Antibody Fv variants against an Rrf2 family protein

The target is an Rrf2 family protein from Clostridia: MRITHEADYAIRVAFCLAECGGKLGAKEISERTGVTLRFALKILRKLIQAEMVRSYKGANGGYELAKEPAEISMGAIIECIDGPITINHCLCNEFECTRVQSKSICNFRKVFGSVNTMIRDELYRVTLDQFLH

The starting Fv, numbered sequentially along each chain, with H: and L: distinguishing heavy and light residues from unprefixed target residues, is: VH: EVQLVESGGGLVQPGRSLRLSCTASGFTLKDYQMDWVRQAPGKGLEWVAEIISAPKGVHTEYAESVKGRFTISRDDSKSIVYLQMNSLRTEDTALYYCTREDDLDDEEDNDTITWVWGKGTTVTVSS VL: DIQMTQSPSSVSASVGDRVTITCRASQSVLFFLNWYQQKPGKAPKLLIYKADDLESGVPSRFSGSGSGTDFTLTISSLQPEDFASYFCQQYLSSAITFGGGTKVEME

This is the structural model for those sequences.
Amino acid sequence: MRITHEADYAIRVAFCLAECGGKLGAKEISERTGVTLRFALKILRKLIQAEMVRSYKGANGGYELAKEPAEISMGAIIECIDGPITINHCLCNEFECTRVQSKSICNFRKVFGSVNTMIRDELYRVTLDQFLH
Amino acid sequence: EVQLVESGGGLVQPGRSLRLSCTASGFTLKDYQMDWVRQAPGKGLEWVAEIISAPKGVHTEYAESVKGRFTISRDDSKSIVYLQMNSLRTEDTALYYCTREDDLDDEEDNDTITWVWGKGTTVTVSS
Amino acid sequence: DIQMTQSPSSVSASVGDRVTITCRASQSVLFFLNWYQQKPGKAPKLLIYKADDLESGVPSRFSGSGSGTDFTLTISSLQPEDFASYFCQQYLSSAITFGGGTKVEME
Repeated sequence: MRITHEADYAIRVAFCLAECGGKLGAKEISERTGVTLRFALKILRKLIQAEMVRSYKGANGGYELAKEPAEISMGAIIECIDGPITINHCLCNEFECTRVQSKSICNFRKVFGSVNTMIRDELYRVTLDQFLH
Repeated sequence: EVQLVESGGGLVQPGRSLRLSCTASGFTLKDYQMDWVRQAPGKGLEWVAEIISAPKGVHTEYAESVKGRFTISRDDSKSIVYLQMNSLRTEDTALYYCTREDDLDDEEDNDTITWVWGKGTTVTVSS
Repeated sequence: DIQMTQSPSSVSASVGDRVTITCRASQSVLFFLNWYQQKPGKAPKLLIYKADDLESGVPSRFSGSGSGTDFTLTISSLQPEDFASYFCQQYLSSAITFGGGTKVEME
């Protein structure tokens, strides 16, 4: 499993807002995170759609977290950006698991499903507030 | 000034491939998100694909109707954006615009997506 | 993808008429909505951004309203140069989508 660059930068953007504790404009988010302005705006719109970020119009507008930092997990951010966390193609139901005839293949899939759940659960336990001072 | 000039359109049979080019001038291509947007005859606009620089490479996205068949790419050194169109279908017949995200001069509202549009190049997919 | 349903598909109107065009999103796009004008053989021209903000140089007879799923473009007193097609565009999702368009024609 590898998270995308977009997910990595979404974590940075969300943490930037958590550190601020209030509203920031997109230009300032870009400067603080090192993410280009346009890529940051793309990420912010995805986080808004997932209700993790709230946006405001006008001169006093900007972006802020829509939830407390303790309510925003790494798992939630990653799945918001990359889709469901999976460790291999078989867990994605992309193909060829239509019929399982071998006991060892069935058990292999069960083991990977269990490991995937463990990884997902751990990522959901890691929240933004854990990195604040 | 900012100019976008599309080329590479033409008449092509279904199942064939075509590559569109968009030559950009008046700005530094690598700093901008670029898109392809198409308009079928007598129809509305349809977004096709986007490409934006990321710190390690590019980020691309595609409309569901073209995913797996079309590939957007860019050559920043030549200031050209490409659209490789494979497995063309009759429903891909359209005027194809190259677009650049427009920089609105509004200090508090730089988060709007609007575009600078090219002139378009026509693709006709017909038996 | 977020579907944008635009109505009416066409309207016949006279100079001086008030024209109202609506756009409905299949799910909320908040205020991330633009309105464009397009004349035959020309690229679209931005009129309204962020649902209700007027683009520079656009006459004040154009206005936008709405948020969430329901949006309206209003031309308060139609002028001869306003006979054109009009499109909404949402940009909350990365899969940007447009309305099907509304053609405003001279009666």

All structures and effects on binding described here come from computational prediction, not from experiment.

The first variant, H:H59D, leaves predicted binding essentially unchanged. The histidine in CDR-H2 rests against target F39 and K42, whereas the aspartate finds no lasting partner, and CDR-H3 contacts with G58 and L41 also lapse. These contacts appear dispensable, and the starting sequence remains the working design.

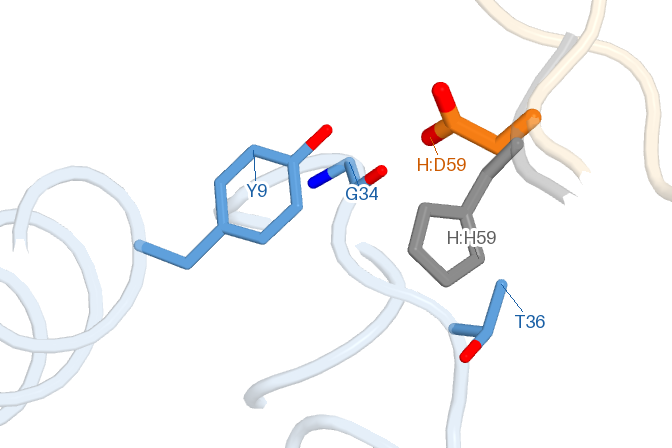
H:H59D near target Y9, G34 and T36, with the old binder overlaid on the new pose (old side chain gray, new orange, target blue). Only one of the repeated predictions is pictured each time, with dashes for its possible hydrogen bonds; the text follows the consensus of the predictions, so the two can differ.

H:I52Y + L:L92N comes out far behind in the prediction. The CDR-H2 isoleucine lies against R38 and F39, and the CDR-L3 leucine against Q49; once both are replaced, the Fv cannot be placed reliably. Added bulk at the first site or added polarity at the second could be responsible.

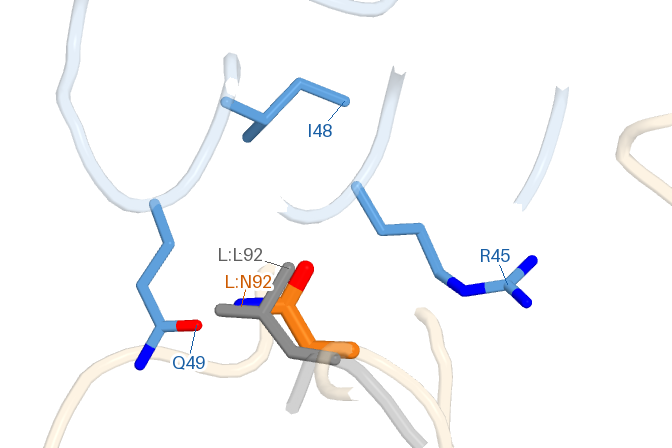
L:L92N overlaid on the earlier pose, with target R45, I48 and Q49.

With H:N110Q + L:F31S, predicted binding is sharply reduced. H:N110 in CDR-H3 has no persistent contact, while L:F31 in CDR-L1 covers S55 and K57, and the variant's binding mode is uncertain. Losing the aromatic surface is the more obvious explanation, although the edits are not tested separately.

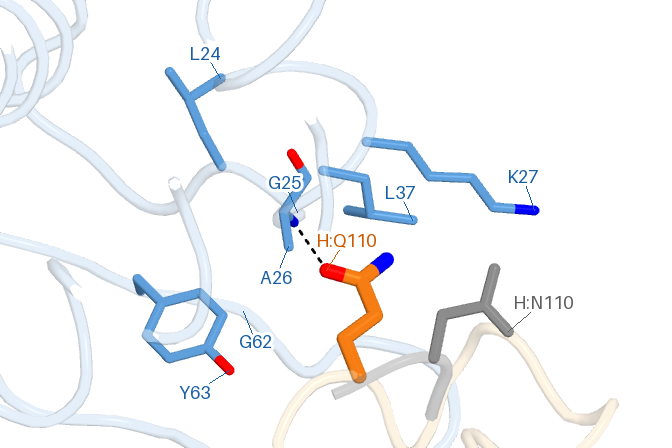
H:N110Q with target residues including K27, L37 and Y63.

H:K56V + L:D52S is predicted to be deleterious. The CDR-H2 lysine leans on target H5, and the CDR-L2 aspartate forms a salt bridge with K57. Valine has less reach and serine has no charge, so either may contribute, but the new complex is too uncertain to assign contacts.

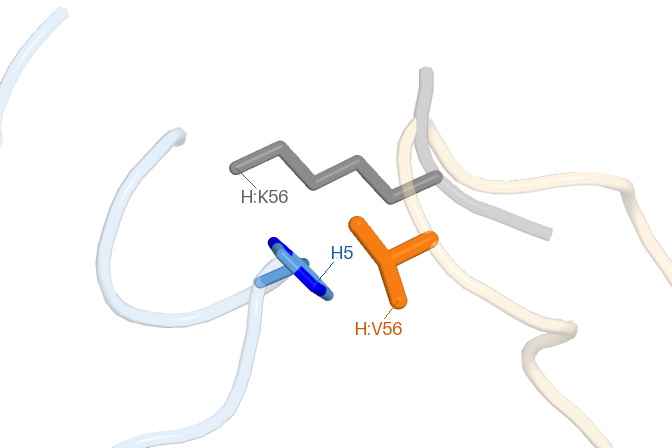
H:K56V with target H5.

The pair H:E101I + L:Y91F is predicted to be neutral and is not retained. In CDR-H3, isoleucine gives up a salt bridge to R38 and only grazes that residue. In CDR-L3, phenylalanine lies against R45 and keeps the backbone hydrogen bond to it. Neither the salt bridge nor the tyrosine hydroxyl seems essential, though opposing effects could cancel.

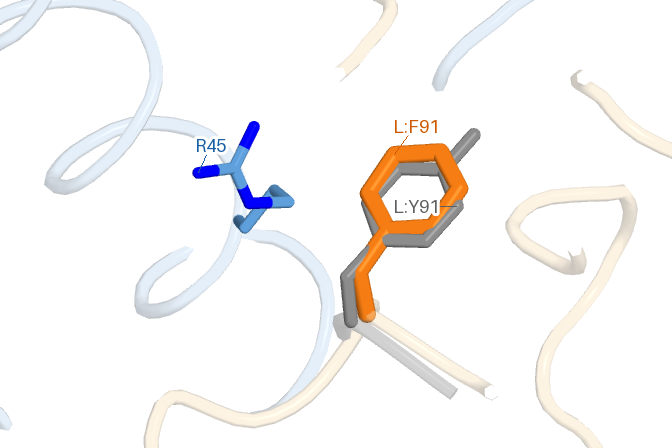
L:Y91F with target R45.

The single edit L:L92Q greatly reduces predicted binding. Leucine contacts Q49 on a target helix, and with glutamine no dependable arrangement emerges. Although an amide could in principle hydrogen-bond to Q49, the result suggests that this site relies on the shape and nonpolar surface of leucine.

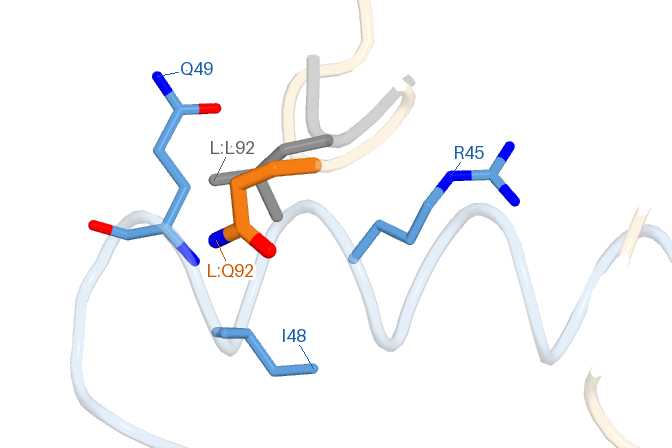
L:L92Q with target R45, I48 and Q49.

H:D109I + L:S93G comes out ahead in the prediction. The CDR-H3 aspartate has no stable partner, whereas isoleucine settles against A59 and G61 in a target loop. Nearby, H:L104 gains contact with L37 and H:E108 loses its packing against G58 and A59. Serine and glycine in CDR-L3 both merely brush Q49. The new nonpolar contacts plausibly explain the gain, but a contribution from glycine cannot be excluded. Both edits enter the working design.

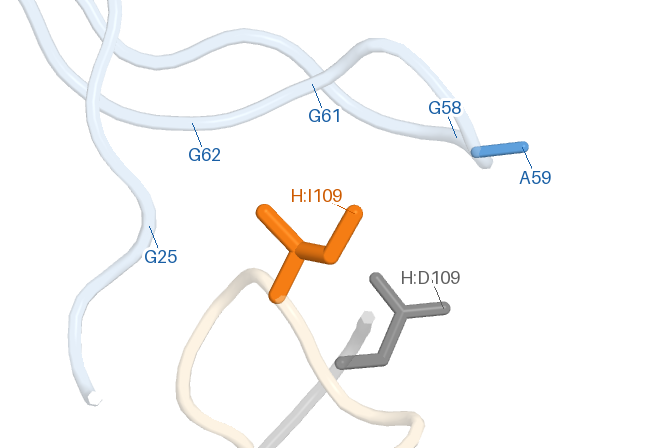
H:D109I with target G25, G58, A59, G61 and G62.

With L:F31Y + L:G93D, predicted binding is improved. Tyrosine keeps the ring contact with K57 and adds a hydrogen bond to S55, though the phenylalanine's contact with Y56 drops away. Aspartate meets Q49 and hydrogen-bonds to it, where glycine scarcely reaches. Each edit supplies a partner for a polar target residue, so either may help, and both are carried forward.

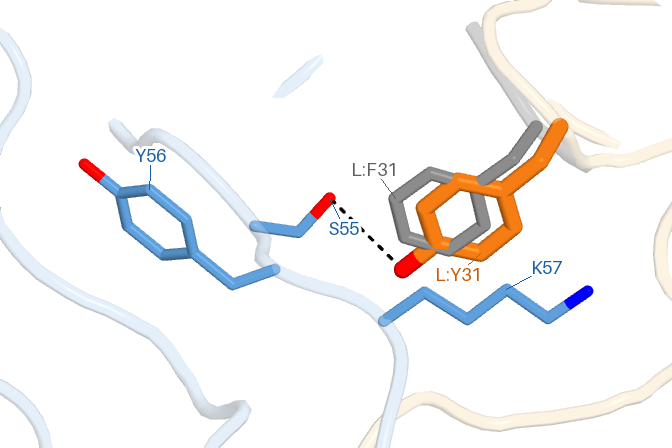
L:F31Y with target S55, Y56 and K57.

H:I52W + L:D93Y falls behind the working design in the prediction. Tryptophan contacts F39 and K42 instead of R38 and F39, while H:H59 loses its hold on F39 and K42. Tyrosine stays against Q49 but lacks the aspartate's hydrogen bond. Gains elsewhere, including a hydrogen bond from H:Q33 to K42, apparently do not offset the rearrangement around CDR-H2, the lost bond, or both.

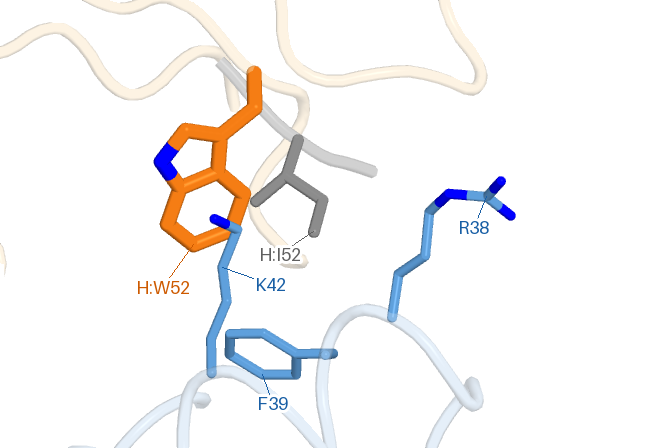
H:I52W with target R38, F39 and K42.

H:I52R + H:E108R is predicted to be strongly deleterious. Beforehand, the isoleucine sits against R38 and F39 and the CDR-H3 glutamate only skims G58; afterwards, the complex is poorly defined. Repulsion is a reasonable inference, since both edits make the binder more positive against a basic surface and H:R52 would lie near R38 and K42.

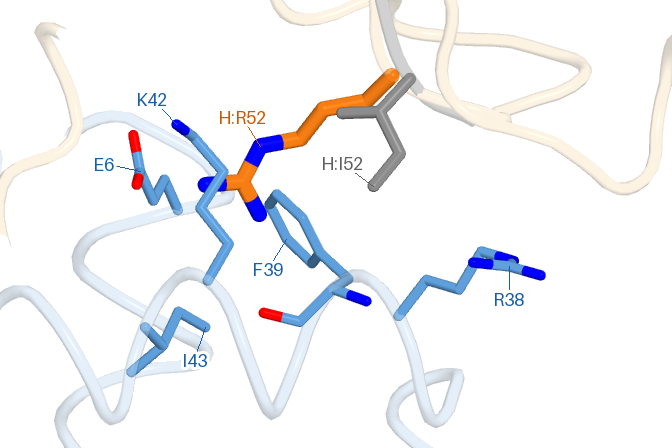
H:I52R overlaid on the earlier pose, with target E6, R38, F39, K42 and I43.

Predicted binding is much reduced by L:D52W. The aspartate pairs with K57, whereas the tryptophan variant has no trustworthy placement. The neighbouring L:D53, which also pairs with K57, does not appear to compensate, although lost charge and added bulk cannot be told apart.

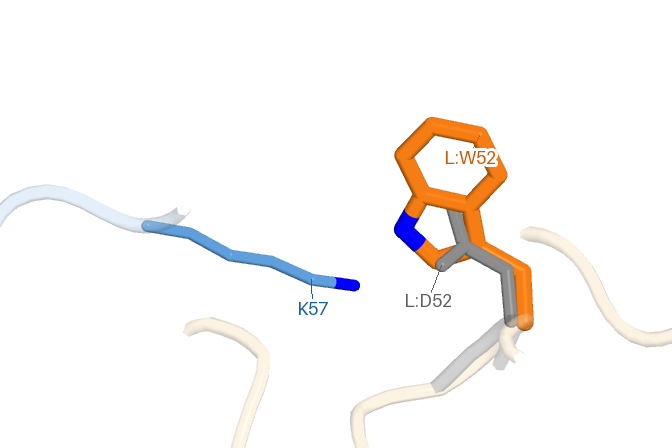
L:D52W overlaid on the earlier pose, with target K57.

L:L30V is predicted to be beneficial and joins the working design. Leucine and valine at this CDR-L1 position both make only glancing contact with I48 and S55, so direct contacts do not explain the gain. The adjacent L:Y31 now also rests against S55, suggesting that the smaller residue lets its neighbour sit more closely.

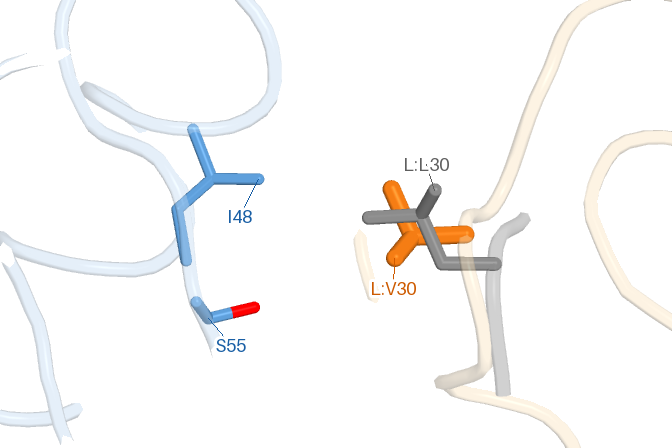
L:L30V with target I48 and S55.

For H:Y32R + H:I109W, predicted binding is reduced. In CDR-H1, a tyrosine lying against R38 becomes a positive charge beside it. In CDR-H3, the isoleucine, by now only loosely touching the target loop, gives way to a tryptophan that contacts G25, G61 and G62. H:D103 also gains a salt bridge to R38, and H:I52 reaches K42. Repulsion between the arginines may outweigh these additions, but the tryptophan could carry its own cost.

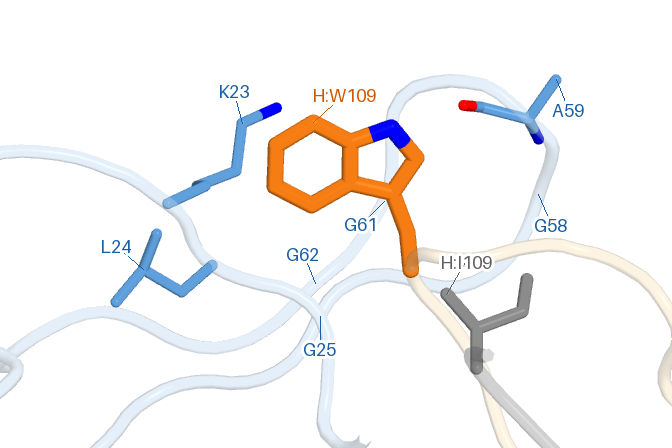
H:I109W with target residues including G25, G61 and G62.

The reversion L:Y31F leaves predicted binding about the same, and the working design keeps tyrosine. Phenylalanine loses the hydrogen bond to S55 but still covers S55, Y56 and K57. The ring therefore seems to matter more than the hydroxyl. This hints that L:G93D drives the earlier paired gain, although L:L30V has since altered the surroundings.

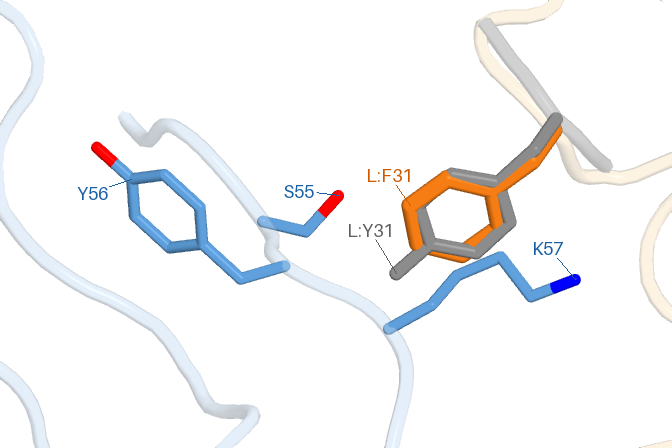
L:Y31F with target S55, Y56 and K57.

The prediction puts H:P55L + L:D52E far behind. Leucine in CDR-H2 touches Y9 as proline does, and glutamate preserves the salt bridge to K57, so the contacts leave the loss unexplained. Proline may be needed to shape its loop, or the longer acid may fit less well.

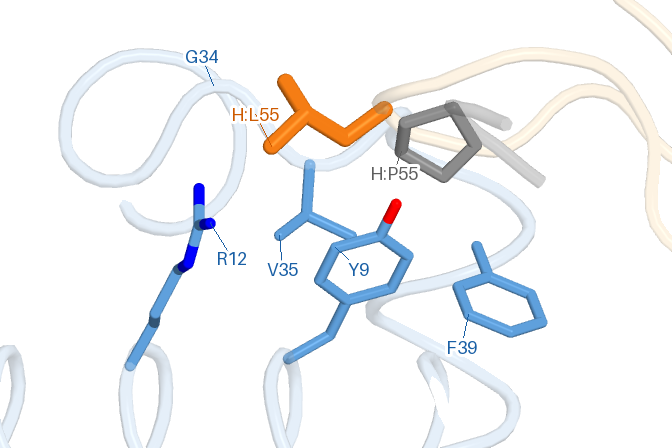
H:P55L with target Y9, R12, G34, V35 and F39.

H:D103Y + L:L92D brings a large reduction in predicted binding. In the working design, H:D103 in CDR-H3 hardly reaches R38, while L:L92 nestles against R45, I48 and Q49. The variant has no well-determined orientation. Placing a charge against I48 is the likelier cause, consistent with the glutamine result, though the tyrosine may add to it.

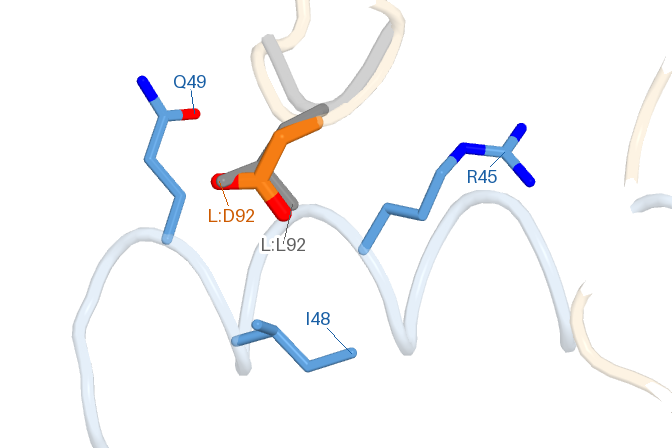
L:L92D overlaid on the earlier pose, with target R45, I48 and Q49.

L:L92F is predicted to be highly deleterious. The leucine's fit against R45, I48 and Q49 gives way to a complex that cannot be modelled with confidence. Because phenylalanine is also nonpolar, hydrophobicity alone seems insufficient, and the site probably selects for the size and branching of leucine.

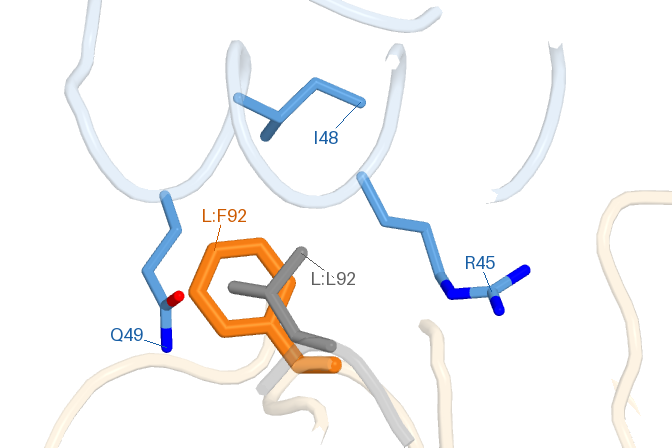
L:L92F with target R45, I48 and Q49.

The best design of the series carries H:D109I + L:L30V + L:F31Y + L:S93D relative to the start. It comes out far ahead of the start in the prediction, with an interface modelled at moderate confidence. Its sequence is: VH: EVQLVESGGGLVQPGRSLRLSCTASGFTLKDYQMDWVRQAPGKGLEWVAEIISAPKGVHTEYAESVKGRFTISRDDSKSIVYLQMNSLRTEDTALYYCTREDDLDDEEINDTITWVWGKGTTVTVSS VL: DIQMTQSPSSVSASVGDRVTITCRASQSVVYFLNWYQQKPGKAPKLLIYKADDLESGVPSRFSGSGSGTDFTLTISSLQPEDFASYFCQQYLDSAITFGGGTKVEME

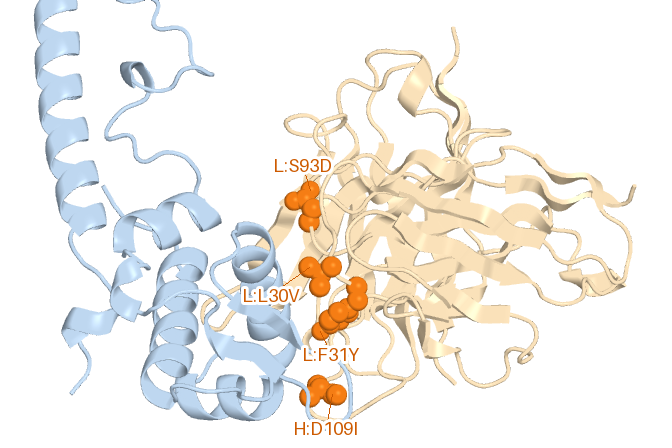
The final complex, with the target pale blue, the binder pale orange and side chains that differ from the start as orange spheres.

Against this target, the predictions favor closely fitted nonpolar side chains among acidic partners for a basic surface. The clearest preference is for leucine at L:92, against the helix bearing R45, I48 and Q49, since every variant with a polar, charged or aromatic replacement falls far behind. Around S55 to K57, they favor an aromatic ring at L:31, valine over leucine at L:30, and aspartate at L:52. Aspartate at L:93, hydrogen-bonded to Q49, and isoleucine at H:109, near the glycine-rich loop, also appear useful, though each arrives with a second edit and the isoleucine's final contacts are slight.

On the heavy chain, paired edits support keeping H:I52 against R38 and F39, H:P55 against Y9 and H:Y32 against R38, whereas H:H59 and H:E101 appear more tolerant. The salt bridges from H:E50 to K42, H:E61 to K42 and K46, and L:D53 to K57 complement the target's charge but are never varied. The predictions argue against adding positive charge near R38 and K42, removing the acid at L:52, or putting large aromatic rings at H:52, L:52 and L:92.